How can a small protein hold a surface that mixes charge, grease and exposed backbone? The target, a bacterial HicB family antitoxin from a type II toxin-antitoxin system, presents all three across neighboring helix, strand and loop segments, and any polar group buried there must give up water. The binder is a nanobody, with three variable loops (CDR1 to CDR3) on a framework. None of these binders has been made or tested; structures and binding effects alike are computed.

Target sequence: MLGYKGYIARVEYDDSVGLLHASVVNSGPYPIANCEAEDVHTLREEFRISIDDYLASCAEDGVEPQKPFSGDLNVHIGPELHHRITVSAAAEGMSVNSWVARALQNHVG

Starting nanobody: QVQLQESGGGLVQAGGSLRLSCAASGNISSFYMMGWYRQAPGKEREFVAAINRRGSIDYADSVKGRFTISRDNAKNTVYLQMNSLKPEDTAVYYCASLPKEYWGQGTQVTVSS

In silico complex, binder last:
């Protein structure tokens, strides 16, 4: 994973071209930036350049950039479910936040 | 202002190929990203492929390995080579420029079984 200015990229080796490929994963609905390089050091530089180019193009065009998903989520689950998950988390020695994050991860894979 | 014009759509049998073109006019030479999107009846428009001004390319998972996007900067034209077409690829295909949105009027691709 690479990070820059709040954007996170997953790194994969693209065997079809023999290069490392980085793609932003925490924004949408369209891909805002990606890059390729032969090594990790160069890939980090290309990633920073890619993000800066995207942001510059947004400024040139007078549009707001797509915001990176921070991982912070505010939900209303109601008092009964809130109590139930609090009890479940405590029974496992976990914070509510950690318990919920694990449950969501288990559901989405 | 920028105008985008798609061409190359049509009717093709499953397994066949089509090549879409998107000719751009106006001041397009430094567009950040050009791409292809598609919309089937009753569905939301979905991303297909994009190429940015640095030459980096992305594809939707559903088309990777079958579609190829390319760009000819001298002709202000973006291409989508579509191979191994499936009935599920049937849609109106739109060329777009982003992040400032310019959209073409679309070209119909119909893949018969």
């Amino acid at each position: 994973m690479l990070g820059y200015k709040g954007y996170i990229a997953r790194v994969e080796y693209d065997d079809s071209v023999g290069l490392l490929h980085a793609s932003v994963v925490n924004s949408g609905p369209y891909p805002i930036a990606n890059c390729e390089a032969e090594d990790v050091h160069t890939l980090r530089e290309e990633f920073r350049i890619s993000i800066d180019d995207y942001l510059a193009s947004c400024a040139e065009d007078g549009v707001e950039p797509q915001k990176p998903f921070s991982g912070d989520l505010n939900v209303h689950i109601g008092p009964e479910l809130h109590h139930r998950i609090t009890v479940s988390a405590a029974a496992e020695g976990m914070s509510v936040n950690s318990w919920v994050a694990r449950a969501l991860q288990n559901h989405v894979g | 202002q920028v105008q985008l014009q798609e061409s190359g759509g049509g009717l093709v049998q499953a397994g066949g190929s089509l090549r879409l073109s998107c000719a751009a006019s106006g001041n397009i030479s430094s567009f950040y990203m050009m791409g292809w999107y598609r919309q089937a009846p009753g569905k939301e428009r979905e991303f297909v492929a994009a190429i940015n001004r640095r030459g980096s390319i992305d594809y939707a998972d559903s088309v990777k390995g079958r579609f190829t996007i390319s760009r000819d900067n001298a002709k202000n034209t973006v291409y989508l080579q579509m191979n191994s077409l499936k009935p599920e690829d049937t849609a109106v295909y739109y060329c777009a420029s982003l992040p400032k949105e310019y959209w073409g009027q679309g070209t119909q691709v119909t893949v018969s079984s």

Numbering runs sequentially along each chain and follows no antibody scheme. Mutations are always in the binder, and each round is compared with the best design so far, initially the starting nanobody.

## Round 1

Problem: Binder Y32 hydrogen-bonds to the target's I32 backbone and lies against its D53, Y54 and S57. Binder R53 forms salt bridges with target D53 and E60. Could Y32S/R53D cost the binder some grip?

Solution: Yes, the predicted grip loosens greatly, and no reliable pose emerges. Losing the ring while pointing an acid at acids is the likely cause. The starting design stays.

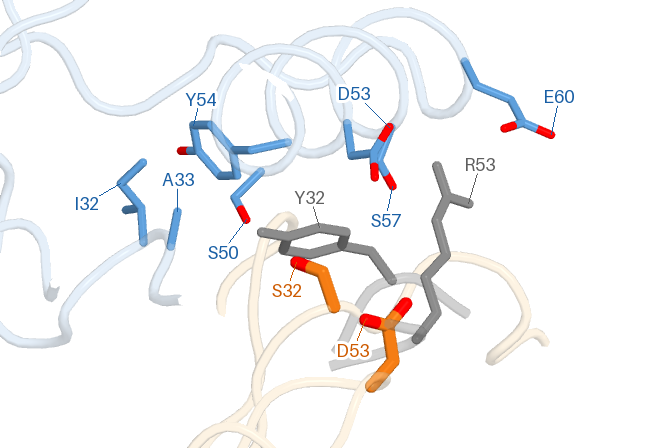
Y32S/R53D near target I32, D53, Y54 and E60, with old side chains gray, new ones orange and target residues blue. The close-ups each come from a single predicted structure, whose polar contacts are dashed; the discussion ignores those that don't recur across predictions.

## Round 2

Problem: Binder P99 rests against target S57, C58 and V63, beside the helical patch that binder Y32 covers. Tell me what Y32S/P99M does to affinity.

Solution: It lowers predicted affinity sharply and is dropped. The binder cannot be placed with confidence, suggesting that keeping its R53 is not enough when both rings go.

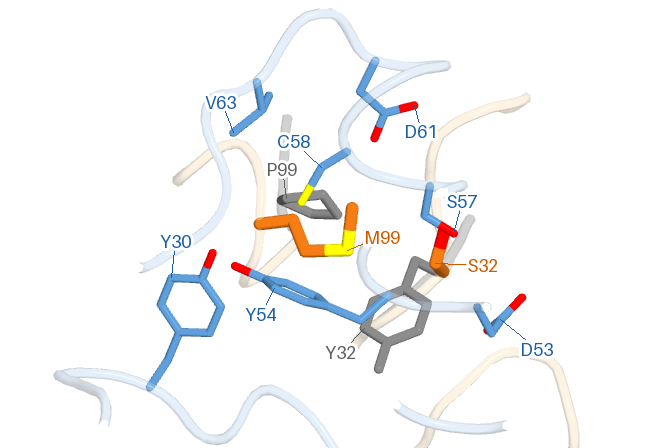
Y32S/P99M near target Y54, S57, C58 and V63.

## Round 3

Problem: Binder M33 leans on Y30 in a target loop, while binder P99 meets the helix end. What's the binding verdict on M33R/P99V?

Solution: Unfavorable: much weaker predicted binding, so it is discarded. No trustworthy pose shows why, though valine lacks the backbone constraint by which proline may shape CDR3.

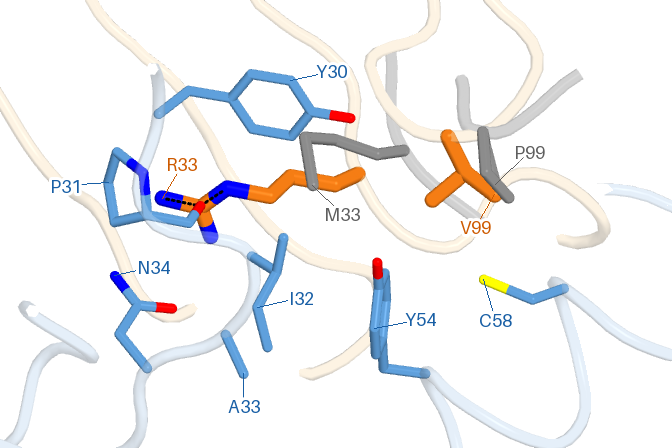
M33R/P99V near target Y30, P31, Y54 and C58.

## Round 4

Problem: M33S/P99D shortens the side chain facing target Y30 and puts an acid where proline meets target C58 and V63. Predict the direction in which affinity shifts.

Solution: Downward; predicted affinity plunges, and the starting design stands. The pose is uncertain, but aspartate probably suits neither that nonpolar patch nor nearby target D61.

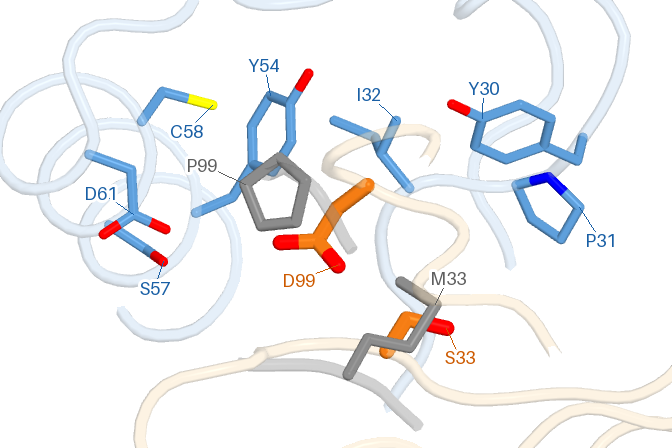
M33S/P99D near target Y30, C58 and D61.

## Round 5

Problem: In CDR2, binder N52 only grazes target N34, while binder S56 contacts that residue and hydrogen-bonds to its backbone. True or false: N52Q/S56G would favor binding.

Solution: True, predicted binding improves, and both mutations carry forward. Binder Q52 hydrogen-bonds to the target backbone at I32 and N34 and touches its A33, while binder G56 gives up serine's bond. Glutamine's extra carbon plausibly supplies the reach, although glycine may contribute too.

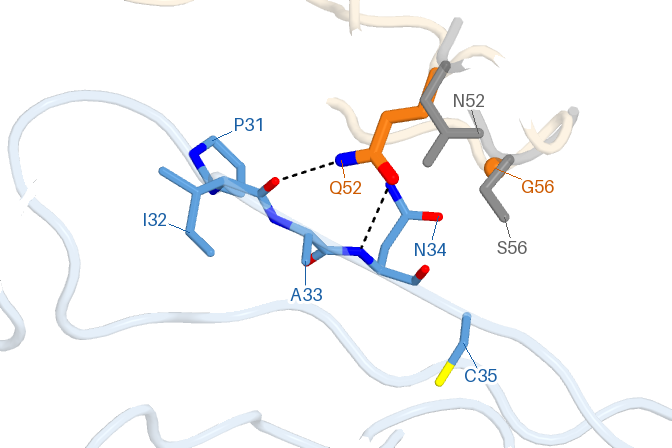
N52Q/S56G near target I32, A33 and N34.

## Round 6

Problem: Binder I57 makes backbone hydrogen bonds with target H21 and N34. Binder D58 now hydrogen-bonds to target H21, S23 and N34 and touches target P31. Is the I57L/D58G variant predicted to be the better binder?

Solution: Yes, predicted better, and it becomes the best design so far. Both new residues merely brush target N34, but binder Y32 gains packing against target I32, and binder Q52 trades its bond to that residue's backbone for closer engagement of target N34. Removing aspartate may let the neighbors settle better.

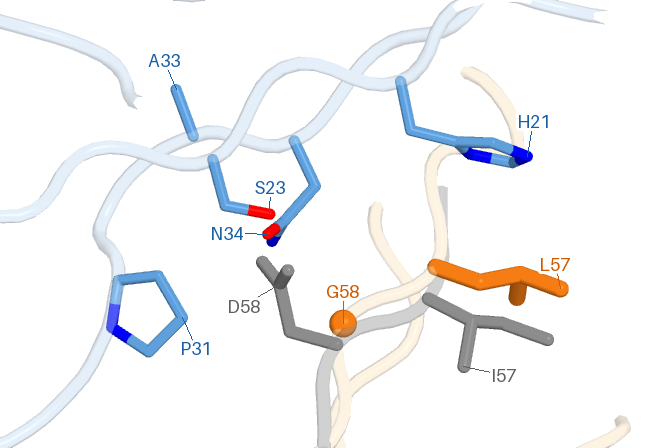
I57L/D58G near target H21, S23, P31 and N34.

## Round 7

Problem: Binder Q52 hydrogen-bonds to target N34 and S50, and binder R53 pairs with target D53. Could Q52T/R53H cost the binder some of its hold?

Solution: Yes, the modelled hold loosens, so neither is kept. Threonine hardly reaches target N34, and histidine offers target D53 a hydrogen bond in place of a salt bridge. Shorter reach and lost charge probably both matter.

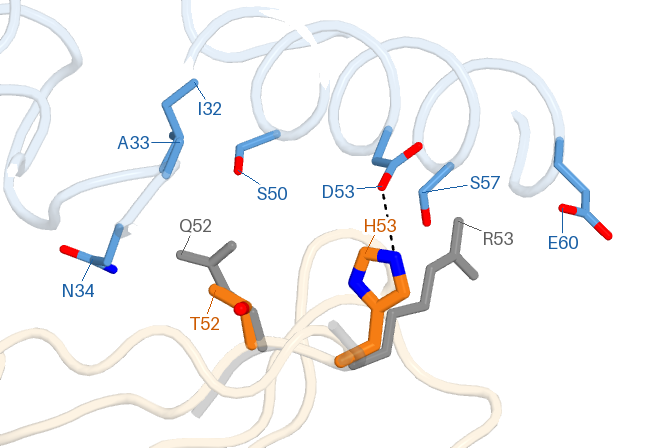
Q52T/R53H near target N34, S50 and D53.

## Round 8

Problem: Binder M33 and L98 both lie against target Y30, and the methionine also touches target I32. Tell me what M33Q/L98N does to affinity.

Solution: It raises predicted affinity, and both mutations are adopted. Each residue still contacts target Y30, while binder Q33 adds a hydrogen bond to the target's P31 backbone and binder N98 adds one to the tyrosine itself. Amides seem to satisfy this loop's polar groups while still covering its ring.

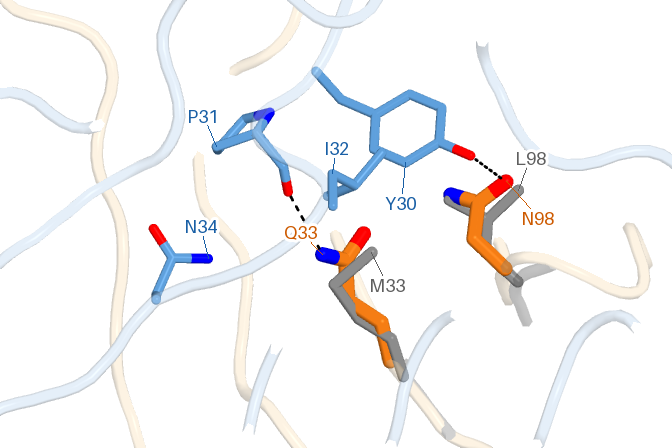
M33Q/L98N near target Y30, P31 and I32.

## Round 9

Problem: Binder G56 skims target N34 and C35, and binder P99 still sits on target S57, C58 and V63. What's the verdict on G56L/P99G?

Solution: Unfavorable: far weaker predicted binding, with no dependable pose, so the round 8 design stays. Glycine may slacken CDR3 and remove its packing, while leucine may strain CDR2.

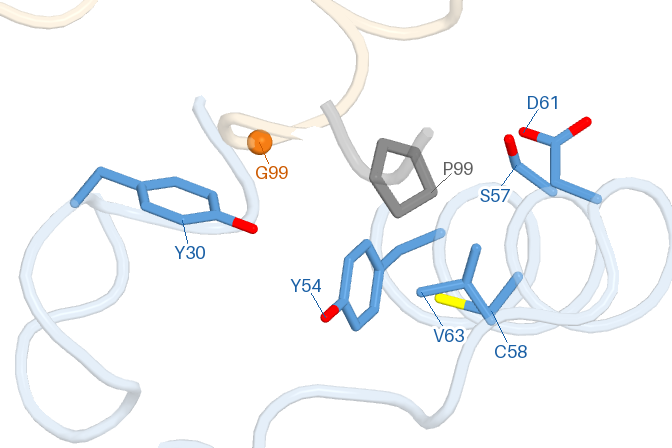
P99G, laid onto the earlier design's pose, near target S57, C58 and V63.

## Round 10

Problem: Binder Y32 lies along the target helix and hydrogen-bonds to the target backbone at I32 and S50; binder R53 pairs with target D53. Predict which way Y32K/R53H shifts affinity.

Solution: Downward; computed affinity drops, and the variant is set aside. Lysine takes over the salt bridge to target D53, while histidine finds no lasting contact. Relocating the charge apparently cannot repay the loss of tyrosine's ring and hydrogen bonds.

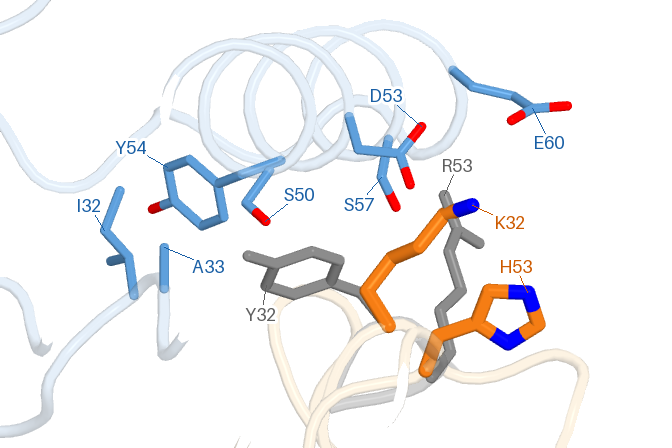
Y32K/R53H near target I32, S50, D53 and S57.

## Round 11

Problem: Binder G56 makes only glancing contact with target N34 and C35, and binder N98 hydrogen-bonds to target Y30. True or false: G56R/N98D would favor binding.

Solution: False; it is predicted to disfavor binding strongly and is dropped. Arginine gains a salt bridge with target E46, but aspartate loses the bond to target Y30, and binder Q52 leaves target A33. The new bridge may be worth less than the fit that is lost.

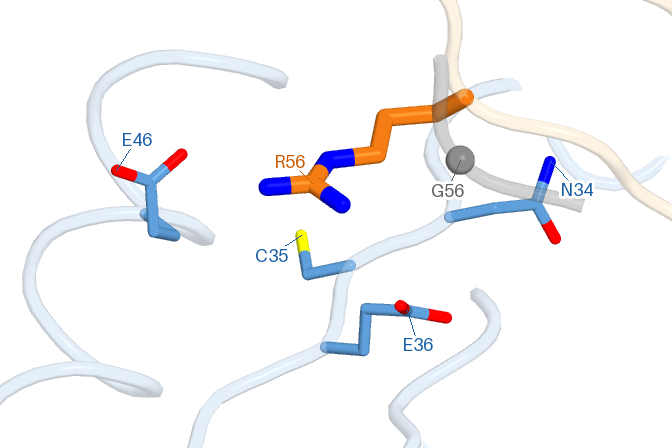
G56R near target N34, C35, E36 and E46.

## Round 12

Problem: Binder Q52 touches target A33 and hydrogen-bonds to target N34, while binder G58 scarcely meets target S23 and N34. Is Q52N/G58L predicted to be the better binder?

Solution: No, predicted far worse, and it is not kept. Asparagine bonds only to the target's I32 backbone, while leucine contacts target P31, A33 and N34. That added bulk seems a poor substitute for glutamine's reach.

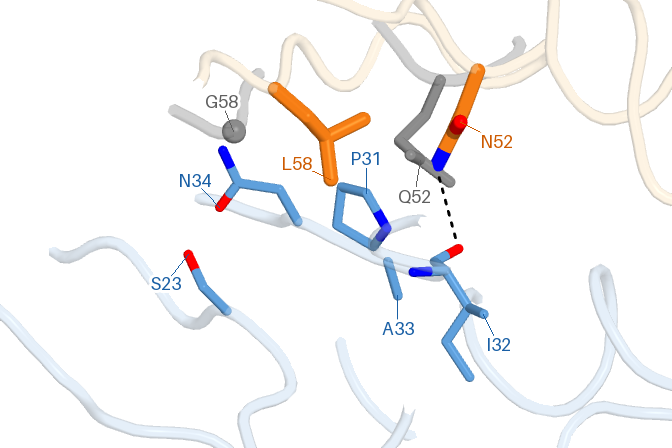
Q52N/G58L near target P31, I32, A33 and N34.

## Round 13

Problem: G58Y/P99Y puts tyrosines where binder glycine grazes target S23 and N34 and where binder proline meets the helix end. Could this cost the binder some grip?

Solution: Yes, the predicted grip loosens drastically, and the pair is rejected. With no credible pose, crowding by the large rings is only a guess.

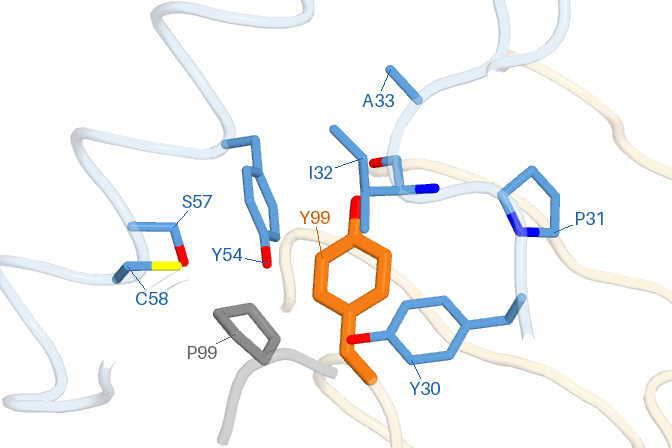
P99Y, laid onto the earlier design's pose, near target Y30, Y54, S57 and C58.

## Round 14

Problem: Binder Y32 bonds to the target backbone at I32 and S50. Binder R54 forms a salt bridge with target E46 and lies across target I49 and D53. Tell me what Y32W/R54E does to affinity.

Solution: It lowers predicted affinity greatly, so neither carries forward. Tryptophan packs broadly and hydrogen-bonds to target D53 but lacks tyrosine's backbone bonds. Glutamate loses the salt bridge and is probably repelled by the acidic helix.

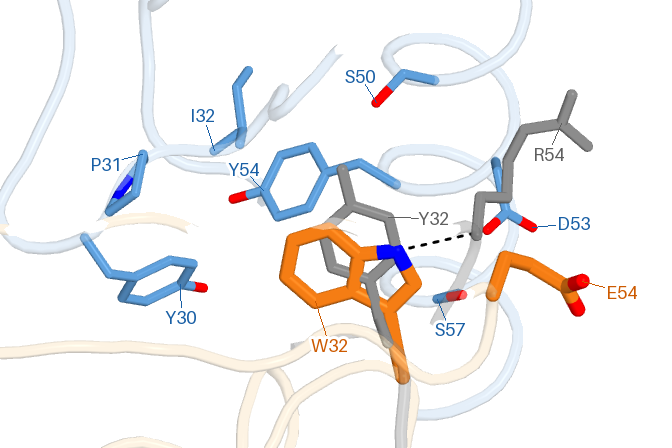
Y32W/R54E near target Y30, I32, D53 and Y54.

## Round 15

Problem: Binder Q52 and N98 hydrogen-bond to target N34 and Y30, respectively. What's the binding verdict on Q52E/N98D, which turns both amides into acids?

Solution: Unfavorable: weaker predicted binding, so the amides stay. Both acids keep those hydrogen bonds, and although binder Q33 slips off target Y30, the contacts explain little. Extra negative charge may be costly beside an acidic target.

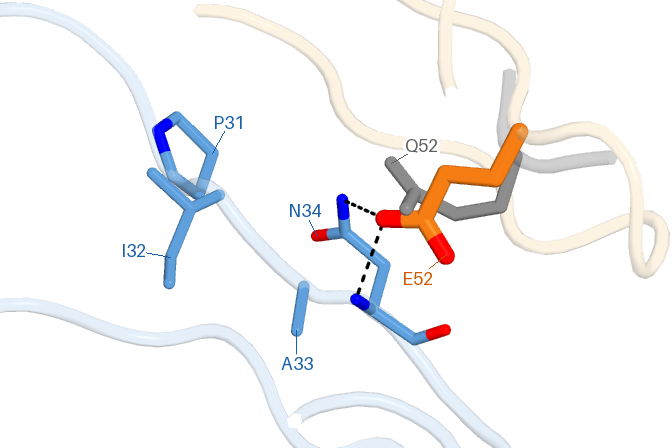
Q52E near target I32, A33 and N34.

## Round 16

Problem: Binder R54 spans target E46, I49 and D53, and binder N98 bonds to target Y30. Predict the direction in which R54K/N98V moves affinity.

Solution: Downward; modelled affinity falls steeply, and the variant is discarded. Lysine touches only target D53, and valine meets target Y30 without a hydrogen bond. Positive charge alone seems insufficient, perhaps because reaching target E46 takes arginine's length.

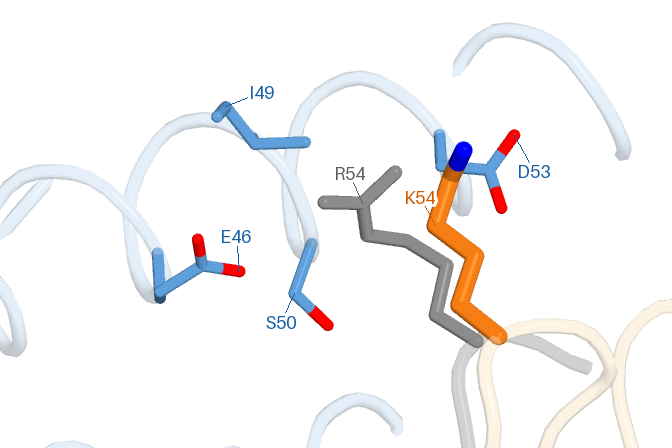
R54K near target E46, I49 and D53.

## Round 17

Problem: Binder G56 and G58 both sit lightly against the target strand around N34. True or false: G56L/G58L would favor binding.

Solution: False; predicted binding weakens, and the glycines remain. The leucines add contacts with target P31, N34, C35 and E36, but binder Y32 shifts its backbone bond from target I32 to A33, and binder Q33 and F47 lose target Y30. Bulk here probably nudges the binder out of position.

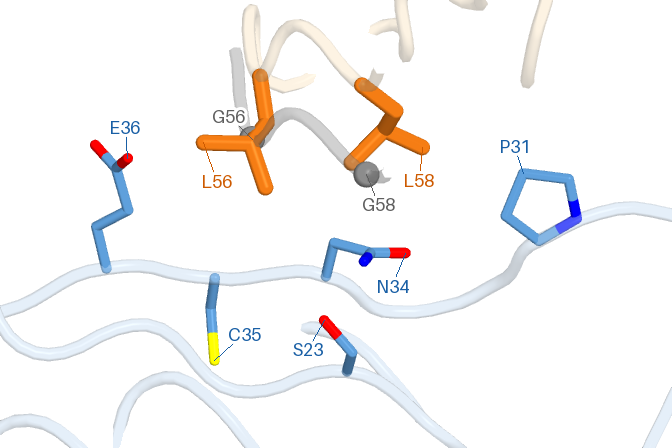
G56L/G58L near target P31, N34, C35 and E36.

## What this target wants

The best design overall comes from round 8. It carries M33Q/N52Q/S56G/I57L/D58G/L98N and is predicted to bind far better than the start, with a confidently modelled interface.

Final nanobody: QVQLQESGGGLVQAGGSLRLSCAASGNISSFYQMGWYRQAPGKEREFVAAIQRRGGLGYADSVKGRFTISRDNAKNTVYLQMNSLKPEDTAVYYCASNPKEYWGQGTQVTVSS

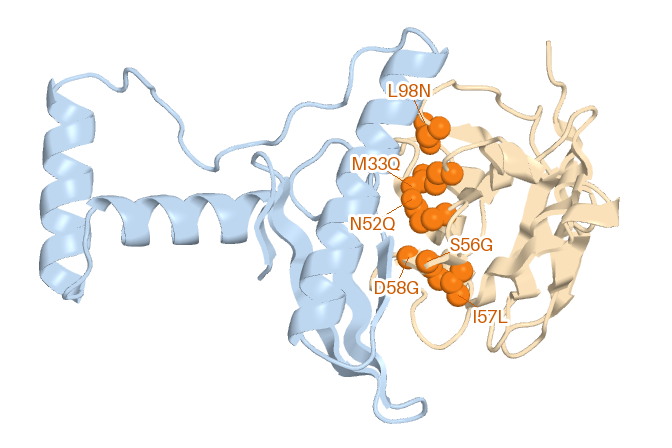
The final complex, with the target pale blue, the binder pale orange and side chains that differ from the start as orange spheres.

Because mutations come in pairs, preferences at single positions are inferences. Along the target's acidic helix, the predictions favor arginines at binder positions 53 and 54, paired with target D53 and E46. They also favor binder Y32, which combines ring packing with bonds to the target backbone, and compact binder P99 against target S57, C58 and V63. Every variant replacing that proline lacks a reliable pose.

Along the target's loop and strand, the predictions favor neutral amides that both pack and hydrogen-bond: binder Q33 and N98 around target Y30 and P31, and binder Q52 at target A33 and N34. Glycines at binder positions 56 and 58 appear to leave room for this fit. The framework adds contacts that no round probes, with binder Y37 and F47 on target Y30, and binder D61 and K64 paired with target R10 and E12.

The predictions argue against new acids at the interface, bulk at binder positions 56 and 58, shorter side chains at binder positions 52 to 54, and replacing binder Y32 or P99.